The target was Vigilin from Araneoidea.

Target sequence: MYMEEFSIDSSVHSRIIGSRGRNVVKIMDMFKVFIRFPRPSDPDPDLVVIQGAEDDVLDAKDHLLNLEEEYLRIKNLNKFLINLK

Starting nanobody, numbered sequentially along its chain: QVQLVESGGGLVQAGGSLRLSCAASGSLSEFVNLGWYRQAPGKQRELVAVITSGGTTNYADSVEGRSTISSDNAKNTVYLQLSSLKPEDTAVYYCNAERWSGDSSDNVEEYWGQGTQVTVSS

A model of the two together, with the target as the first chain:
């Protein structure tokens, strides 16, 4: 089992996880990986861990990084629009 | 509150097999991840096996090919079958279950059992 540890901005974790974990379970099943998000007691709130077959882990990591980029873009756009009003 | 109780540990000779059981006091159908971890003396707790609510399984390299995780939702029980046991498998094995009551890492409900000792003699 291959393992990757990498950073995902904690501000977007909830959108990746989804209501009652629905989104992250779909991602885990789609890519055949296990994903662990940090707990409140963990020292690094951004550190996400993915475990599985190497190709699956790299694909899932890429997917999560793309989601992070999109969700940060939406967050920044909403912040910009609020400031214009 | 959900309680997890492990059983099935013990002393076994190298090359032997064990089946660990984890009985839950409530329904397992709401849990997104069910897993087994182990901790040897002086070492950090490590993942052994995990199964998602969708049935996806993942195993640590140290046990891949000689372990099987499964769940029986009707009995609210998670199993870990270990075979070809080695002395380095000696550890306390913990059952773990996670469910999410919301969409945030702050909403993770994580439950751990008390652990069951597995000792593999040479």
């Amino acid at each position: 089992m291959y393992m990757e540890e990498f950073s995902i901005d904690s501000s977007v974790h909830s959108r990746i996880i989804g209501s009652r974990g629905r989104n992250v379970v779909k991602i885990m099943d789609m890519f055949k990986v296990f994903i662990r998000f940090p707990r409140p007691s963990d020292p690094d709130p951004d550190l996400v861990v993915i475990q599985g077959a190497e190709d699956d882990v790299l694909d899932a990591k890429d997917h999560l990084l793309n989601l992070e980029e999109e969700y940060l873009r939406i967050k920044n756009l909403n912040k910009f629009l609020i400031n214009l009003k | 509150q959900v309680q997890l109780v492990e059983s099935g540990g013990g002393l076994v000779q190298a090359g032997g097999s064990l089946r660990l059981s984890c009985a839950a006091s409530g329904s397992l159908s709401e849990f997104v991840n069910l897993g087994w971890y182990r901790q040897a003396p002086g070492k950090q707790r490590e993942l052994v096996a995990v199964i998602t609510s969708g049935g996806t399984t993942n195993y640590a390299d140290s046990v891949e090919g000689r372990s099987t995780i499964s769940s029986d939702n009707a009995k609210n029980t998670v199993y870990l079958q270990l075979s070809s046991l080695k002395p380095e498998d000696t550890a306390v094995y913990y059952c773990n279950a996670e469910r999410w009551s919301g969409d945030s890492s702050d909403n993770v409900e994580e439950y751990w059992g008390q652990g069951t000792q597995v000792t593999v003699s040479s």

All structures and binding effects below, however plausible, were computed and not measured.

## Trial 1: W100Y

Engineered into the starting nanobody, the W100Y mutation greatly tightened predicted binding. In CDR3, W100 had rested against the target's helical I17 and the loop residues R20 and G21 just beyond it. Tyrosine kept these same partners, while the binder's N33 gained a contact with the target's M28.

Such a similar set of contacts hardly explained so large a gain. One inference was that the smaller ring fitted more easily beside the target loop, where G21 has no side chain and leaves the backbone exposed. The W100Y variant became the working design.

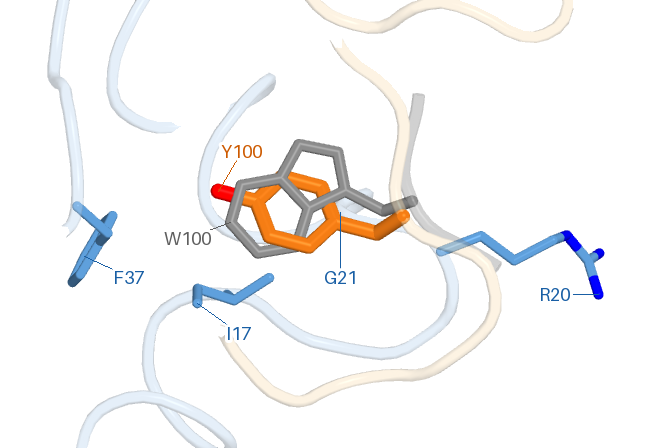
W100Y beside the target's I17, R20, G21 and F37, with the old side chain in gray, the new one in orange and target residues in blue. Each close-up shows one of several predicted models, with close polar atoms joined by dashes; the text follows the consensus of the predictions, so the two can differ.

## Trial 2: S53F

S53F probably left the binder holding the target far less tightly. S53, in CDR2, only grazed V25 on a target helix, and phenylalanine made no more of that contact despite its size. The binder's framework residue L47 also lost touch with the target's M1. The ring may have added bulk without finding a pocket to bury itself in, and the mutation was dropped.

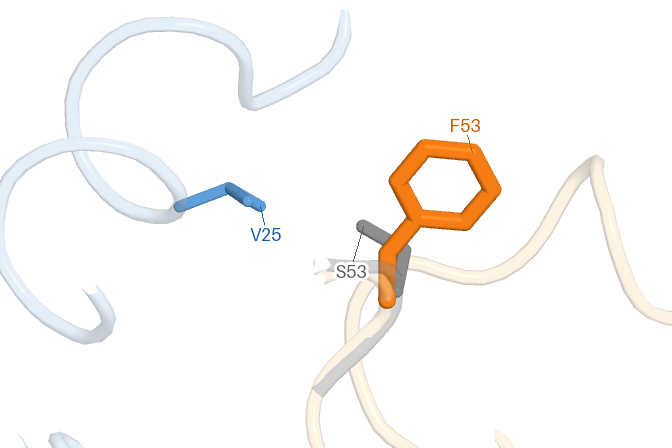
S53F near the target's V25.

## Trial 3: N33L+N58Y

The N33L+N58Y variant showed much poorer predicted binding. In CDR1, leucine met the target's M28 and F34, just as asparagine had. In CDR2, tyrosine turned the faint contacts of N58 into firmer ones with the target's M1, F34, Q51 and G52.

Elsewhere, the binder's D61 settled against M1 and its S105 formed a hydrogen bond to the backbone of the target's P38. However, L47 left M1, and the binder's E110 lost its salt bridge to the target's R39. The larger side chains may have shifted the whole binder, but the damage could not be assigned to either one. Neither was kept.

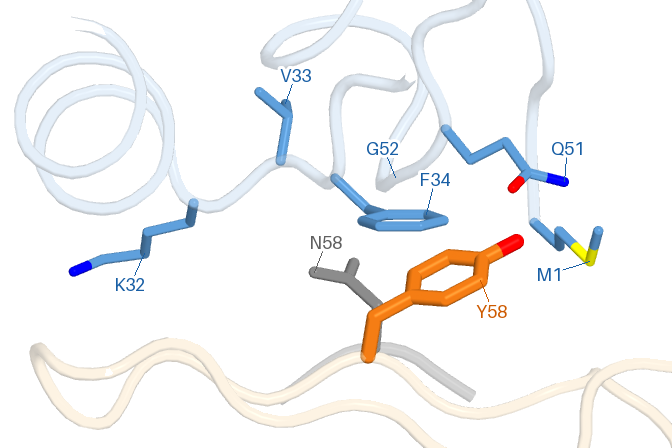
N58Y among the target's M1, K32, V33, F34, Q51 and G52.

## Trial 4: T56Q

In the model, T56Q made the nanobody bind far worse. T56, in CDR2, had lain against the target's D29 and K32 and formed a hydrogen bond with D29 at the end of a helix. The longer glutamine stayed beside K32 and bonded to its backbone instead.

The binder's T52 lost its own hydrogen bond to D29 as well, and the N33 contact with M28 and the L47 contact with M1 disappeared. This suggested that short hydroxyl side chains held D29 in a geometry that a flexible amide could not reproduce. T56 stayed.

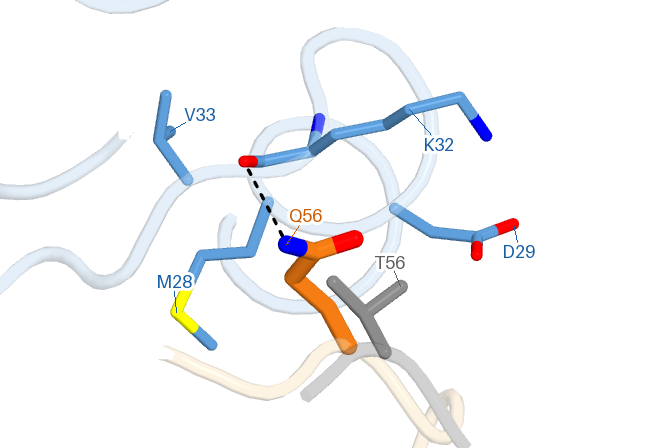
T56Q with the target's M28, D29, K32 and V33.

## Trial 5: V32T

Introduced into the working design, V32T roughly preserved predicted binding. Threonine has nearly the shape of valine, with a hydroxyl in place of a methyl, and it sat against the same target residues, G21 and V25. The binder's N33 slipped away from M28 at no evident cost. Shape seemed to matter more than strict hydrophobicity at this CDR1 position, but with nothing gained, V32 was retained.

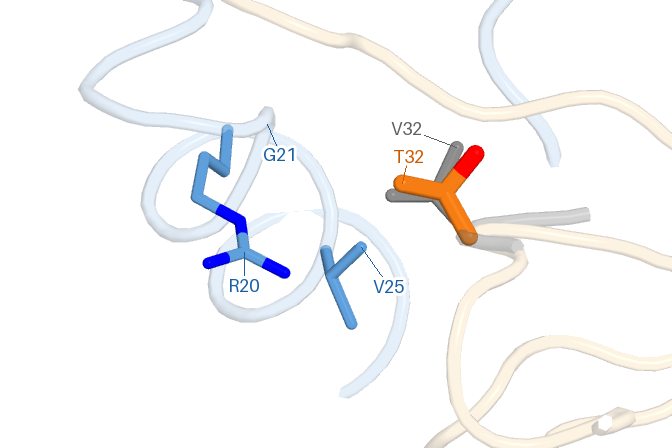
V32T next to the target's R20, G21 and V25.

## Trial 6: V108W

V108W was expected to leave the binder attached less tightly. Both valine and tryptophan at this CDR3 position leaned on R39 in a target loop. An aromatic ring can stack well with arginine, but here it found no additional partner, and the binder's N33, L47 and T56 lost nonpolar contact with the target's M28, F34 and D29, respectively. The extra bulk may have tilted the binder off those other sites. The mutation was not kept.

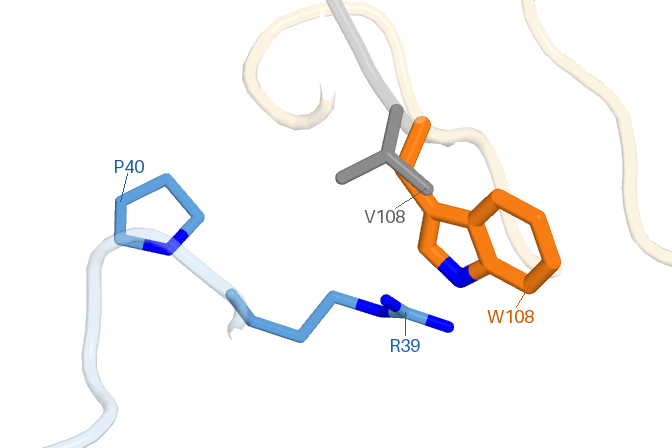
V108W beside the target's R39 and P40.

## Trial 7: T52S+N58I

The T52S+N58I variant showed essentially unchanged binding in the prediction. In CDR2, serine kept the hydrogen bond to the target's D29 but, lacking threonine's methyl, gave up the contact with M28. Isoleucine at 58 nestled against the target's M1, V33 and G52, while the binder's D61 gained contact with M1 and L47 lost F34.

Both mutations could have been harmless, or a gain from one could have offset a loss from the other. The working design stayed as it was.

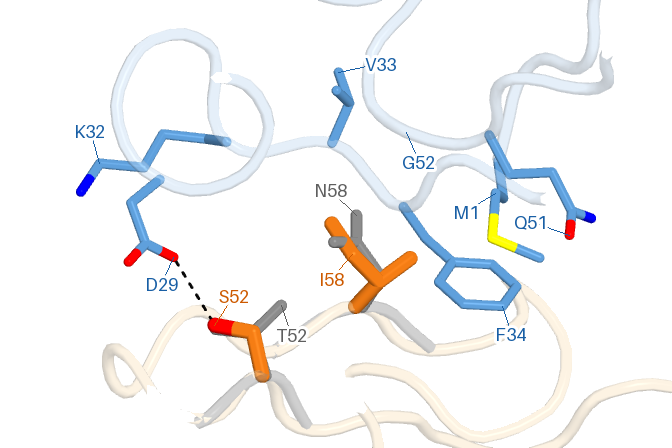
T52S+N58I with the target's M1, D29, K32, V33, F34, Q51 and G52.

## Trial 8: N58D

By prediction, N58D made the nanobody a far worse binder. Aspartate pressed against the target's M1 and F34, which asparagine had only brushed, while the binder's N33 and L47 lost their contacts with M28 and F34, respectively.

Since the two side chains are almost the same size, charge was the likely problem. A carboxylate against nonpolar groups gives up favorable contact with water, and this one gained no salt bridge in return. That reading also fitted the tolerance of uncharged isoleucine in trial 7. N58 remained.

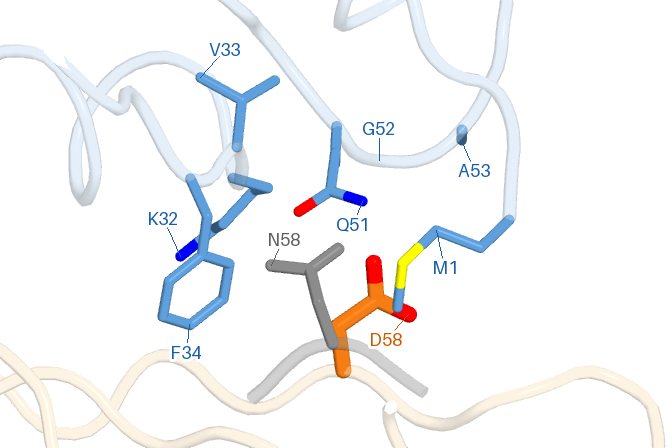
N58D surrounded by the target's M1, K32, V33, F34, Q51, G52 and A53.

## Trial 9: E110Y

Built into the working design, E110Y loosened modelled binding. E110, in CDR3, had formed a salt bridge with the target's R39. Tyrosine could lie against the arginine but could not balance its charge. The binder's E98 also lost its salt bridge to R39, V108 lost its contact there, and L47 left F34. The acid at 110 thus appeared to help organize the whole cluster around R39, and it was retained.

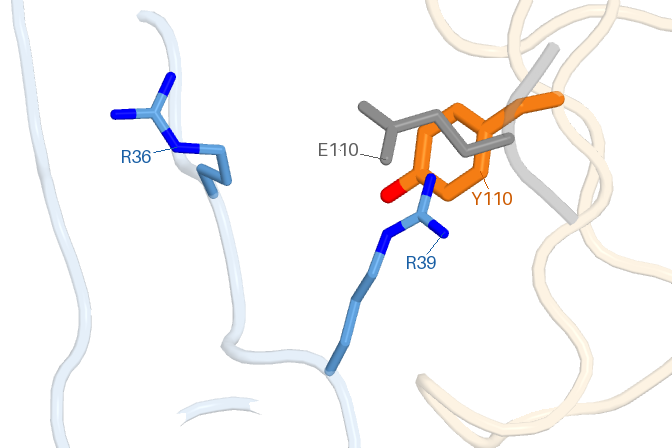
E110Y facing the target's R36 and R39.

## Trial 10: Y59H+V108A

Y59H+V108A probably left the binder holding the target about as tightly as before. At CDR2 position 59, histidine skimmed the target's M1 much as tyrosine had. Alanine at 108 kept only a faint contact with R39, and the binder's D61 gained one with M1. Set beside trial 6, this suggested that position 108 tolerated shrinking better than growing, although the alanine was not tested alone. Neither mutation was carried forward.

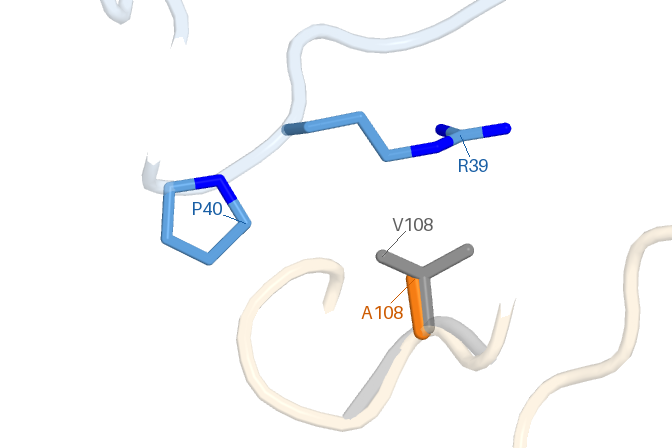
V108A near the target's R39 and P40.

## Trial 11: Y59T+E98N

The Y59T+E98N variant showed about the same computed binding. Threonine at 59 again remained at the fringe of the target's M1. In CDR3, asparagine at 98 replaced the salt bridge to the target's R39 with a neutral hydrogen bond, and the binder's N33 lost contact with M28. A charge at 98 therefore seemed dispensable in this combination, perhaps because E110 was still there to pair with the arginine. The pair was set aside.

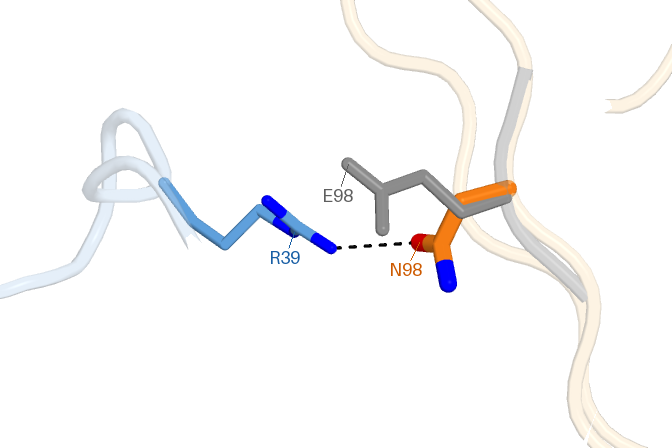
E98N beside the target's R39.

## Trial 12: Y100A

According to the model, Y100A made the nanobody bind better. Removing the ring sacrificed its side-chain contacts with the target's I17, R20 and G21, but the backbone of A100 now formed a hydrogen bond with the backbone of G21.

The following CDR3 residues joined in. S101 bonded to the backbone of the target's R20, G102 paired backbone to backbone with G18, and D103 bonded to S19. The likely explanation was that an aromatic side chain had kept the two loops apart, and alanine let them close together. This agreed with trial 1, since each reduction in size at 100 had helped. Y100A entered the working design.

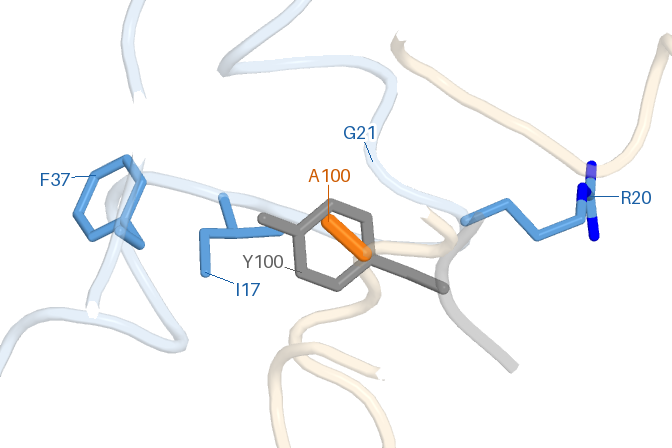
Y100A with the target's I17, R20, G21 and F37.

## Trial 13: E98D

Engineered into the new working design, E98D weakened predicted binding. Aspartate, one methylene shorter than glutamate, kept the salt bridge to the target's R39 but no longer lay snugly against it. The binder's E110 lost a salt bridge to the target's R36, and N33 lost contact with M28. With these neighbors, the shorter reach may have strained the fit around the arginines. The working design kept E98.

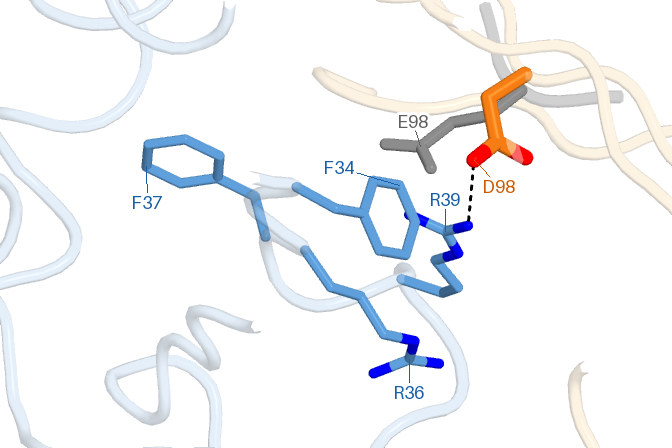
E98D near the target's F34, R36, F37 and R39.

## Trial 14: S105P

S105P likely left the binder gripping the target far less tightly. Neither serine nor proline at this CDR3 position made a lasting contact with the target, yet the binder's S101 lost its hydrogen bond to the backbone of R20. Proline restricts backbone angles and lacks an amide hydrogen, so it may have bent CDR3 out of its bound shape. S105 stayed.

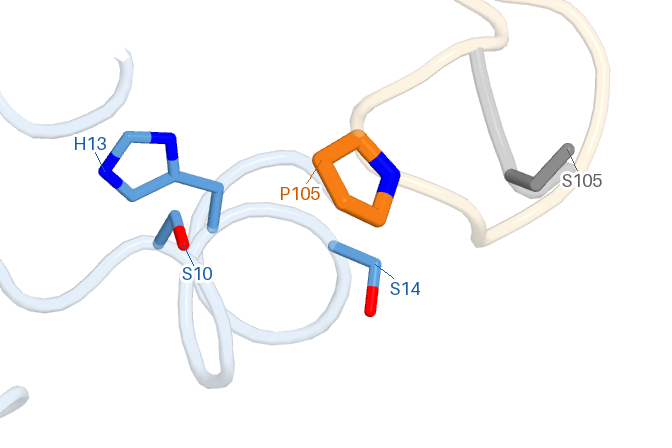
S105P near the target's S10, H13 and S14, with the old binder laid onto the new pose.

## Trial 15: G102W

The G102W variant showed far poorer predicted binding. G102 had made a backbone hydrogen bond with the target's G18. With tryptophan in its place, the binder could not be positioned reliably, so no new contacts could be trusted. Glycine permits close approach and unusual backbone angles, and a large ring plausibly prevented one or both. The mutation was discarded.

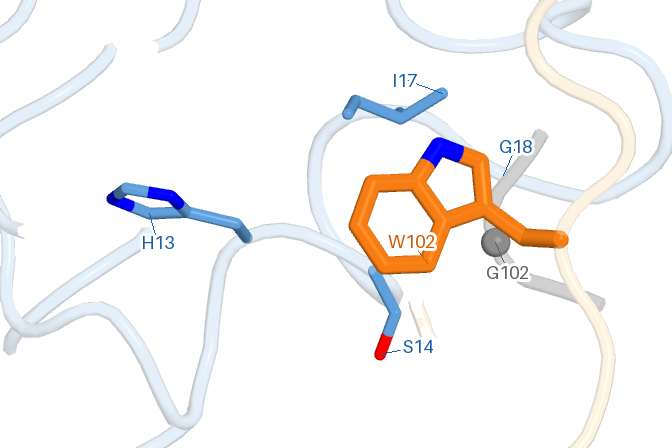
G102W with the target's H13, S14, I17 and G18.

## Trial 16: N107M

In the calculation, N107M made no real difference to binding. N107, in CDR3, rested on S14 and I17 of a target helix, and the longer methionine kept those contacts while also reaching H13. The added contact may have been too exposed to repay the cost of ordering a flexible side chain. N107 was retained.

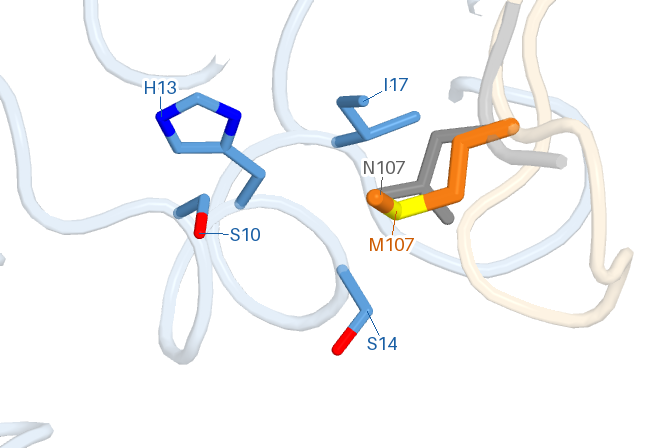
N107M alongside the target's S10, H13, S14 and I17.

## Trial 17: N33T+E98D

Added to the working design, N33T+E98D tightened predicted binding. In CDR1, threonine sat against the target's M28 and F34, as asparagine had. Aspartate at 98 again kept the salt bridge to R39 without glutamate's close packing, but this time the contact between position 33 and M28 survived.

Because E98D alone had been harmful in the same background, N33T accounted for the turnaround. Its compact, branched side chain and methyl group may have suited the nonpolar patch better than an amide did. N33T was never tried alone, so it remained unknown whether D98 helped in its company. Both mutations were kept.

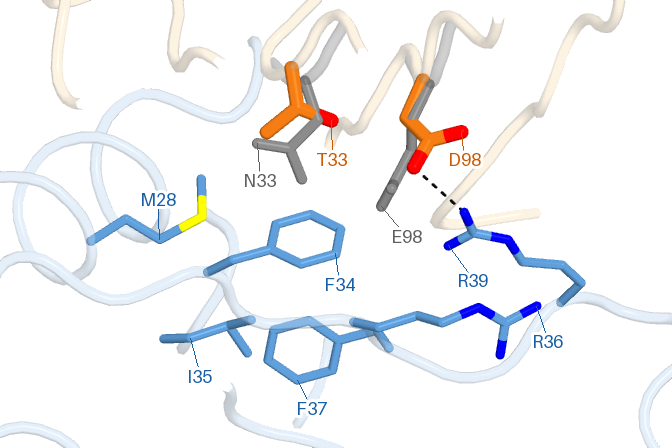
N33T+E98D with the target's M28, F34, I35, R36, F37 and R39.

## The final design and what the predictions favored

The best design overall came from trial 17 and differed from the start by N33T+E98D+W100A. It had a confidently modelled interface and far better predicted binding than the starting nanobody.

Final sequence: QVQLVESGGGLVQAGGSLRLSCAASGSLSEFVTLGWYRQAPGKQRELVAVITSGGTTNYADSVEGRSTISSDNAKNTVYLQLSSLKPEDTAVYYCNADRASGDSSDNVEEYWGQGTQVTVSS

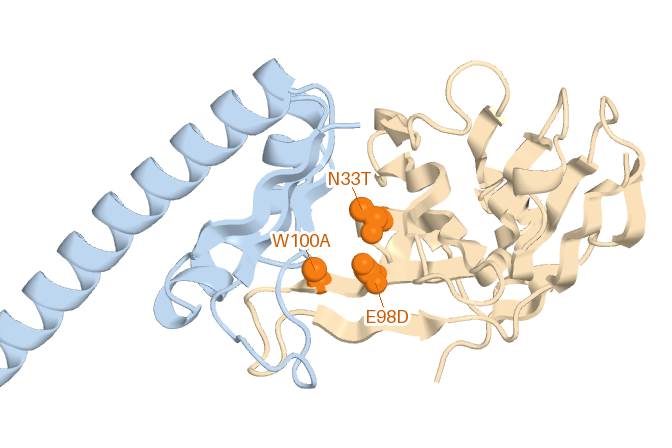
The whole final complex, with the target in pale blue, the binder in pale orange and side chains that differ from the start as orange spheres.

Along the target's G18 to G21 loop, the predictions favored a close approach by CDR3, with alanine at binder position 100, glycine at 102, and S101 and D103 supplying hydrogen bonds. Over the nonpolar surface of the target's V25, M28 and F34, they favored modest side chains, namely valine or threonine at 32 and threonine at 33 (tested with D98), supported by L47 and V50.

The target's charged residues called for specific partners. D29 was best served by short hydroxyl side chains at binder positions 52 and 56. R39 favored an acid at 110 and accepted an acidic or amide partner at 98, where the best length depended on the neighbors. Binder positions 59 and 107 tolerated the changes tried without benefiting.

The predictions argued against bulky rings at binder positions 53, 100, 102 and 108, glutamine at 56, a negative charge at 58, tyrosine at 110 and proline at 105. Overall, they favored small, well-placed side chains that let the binder's backbone lie close to the target.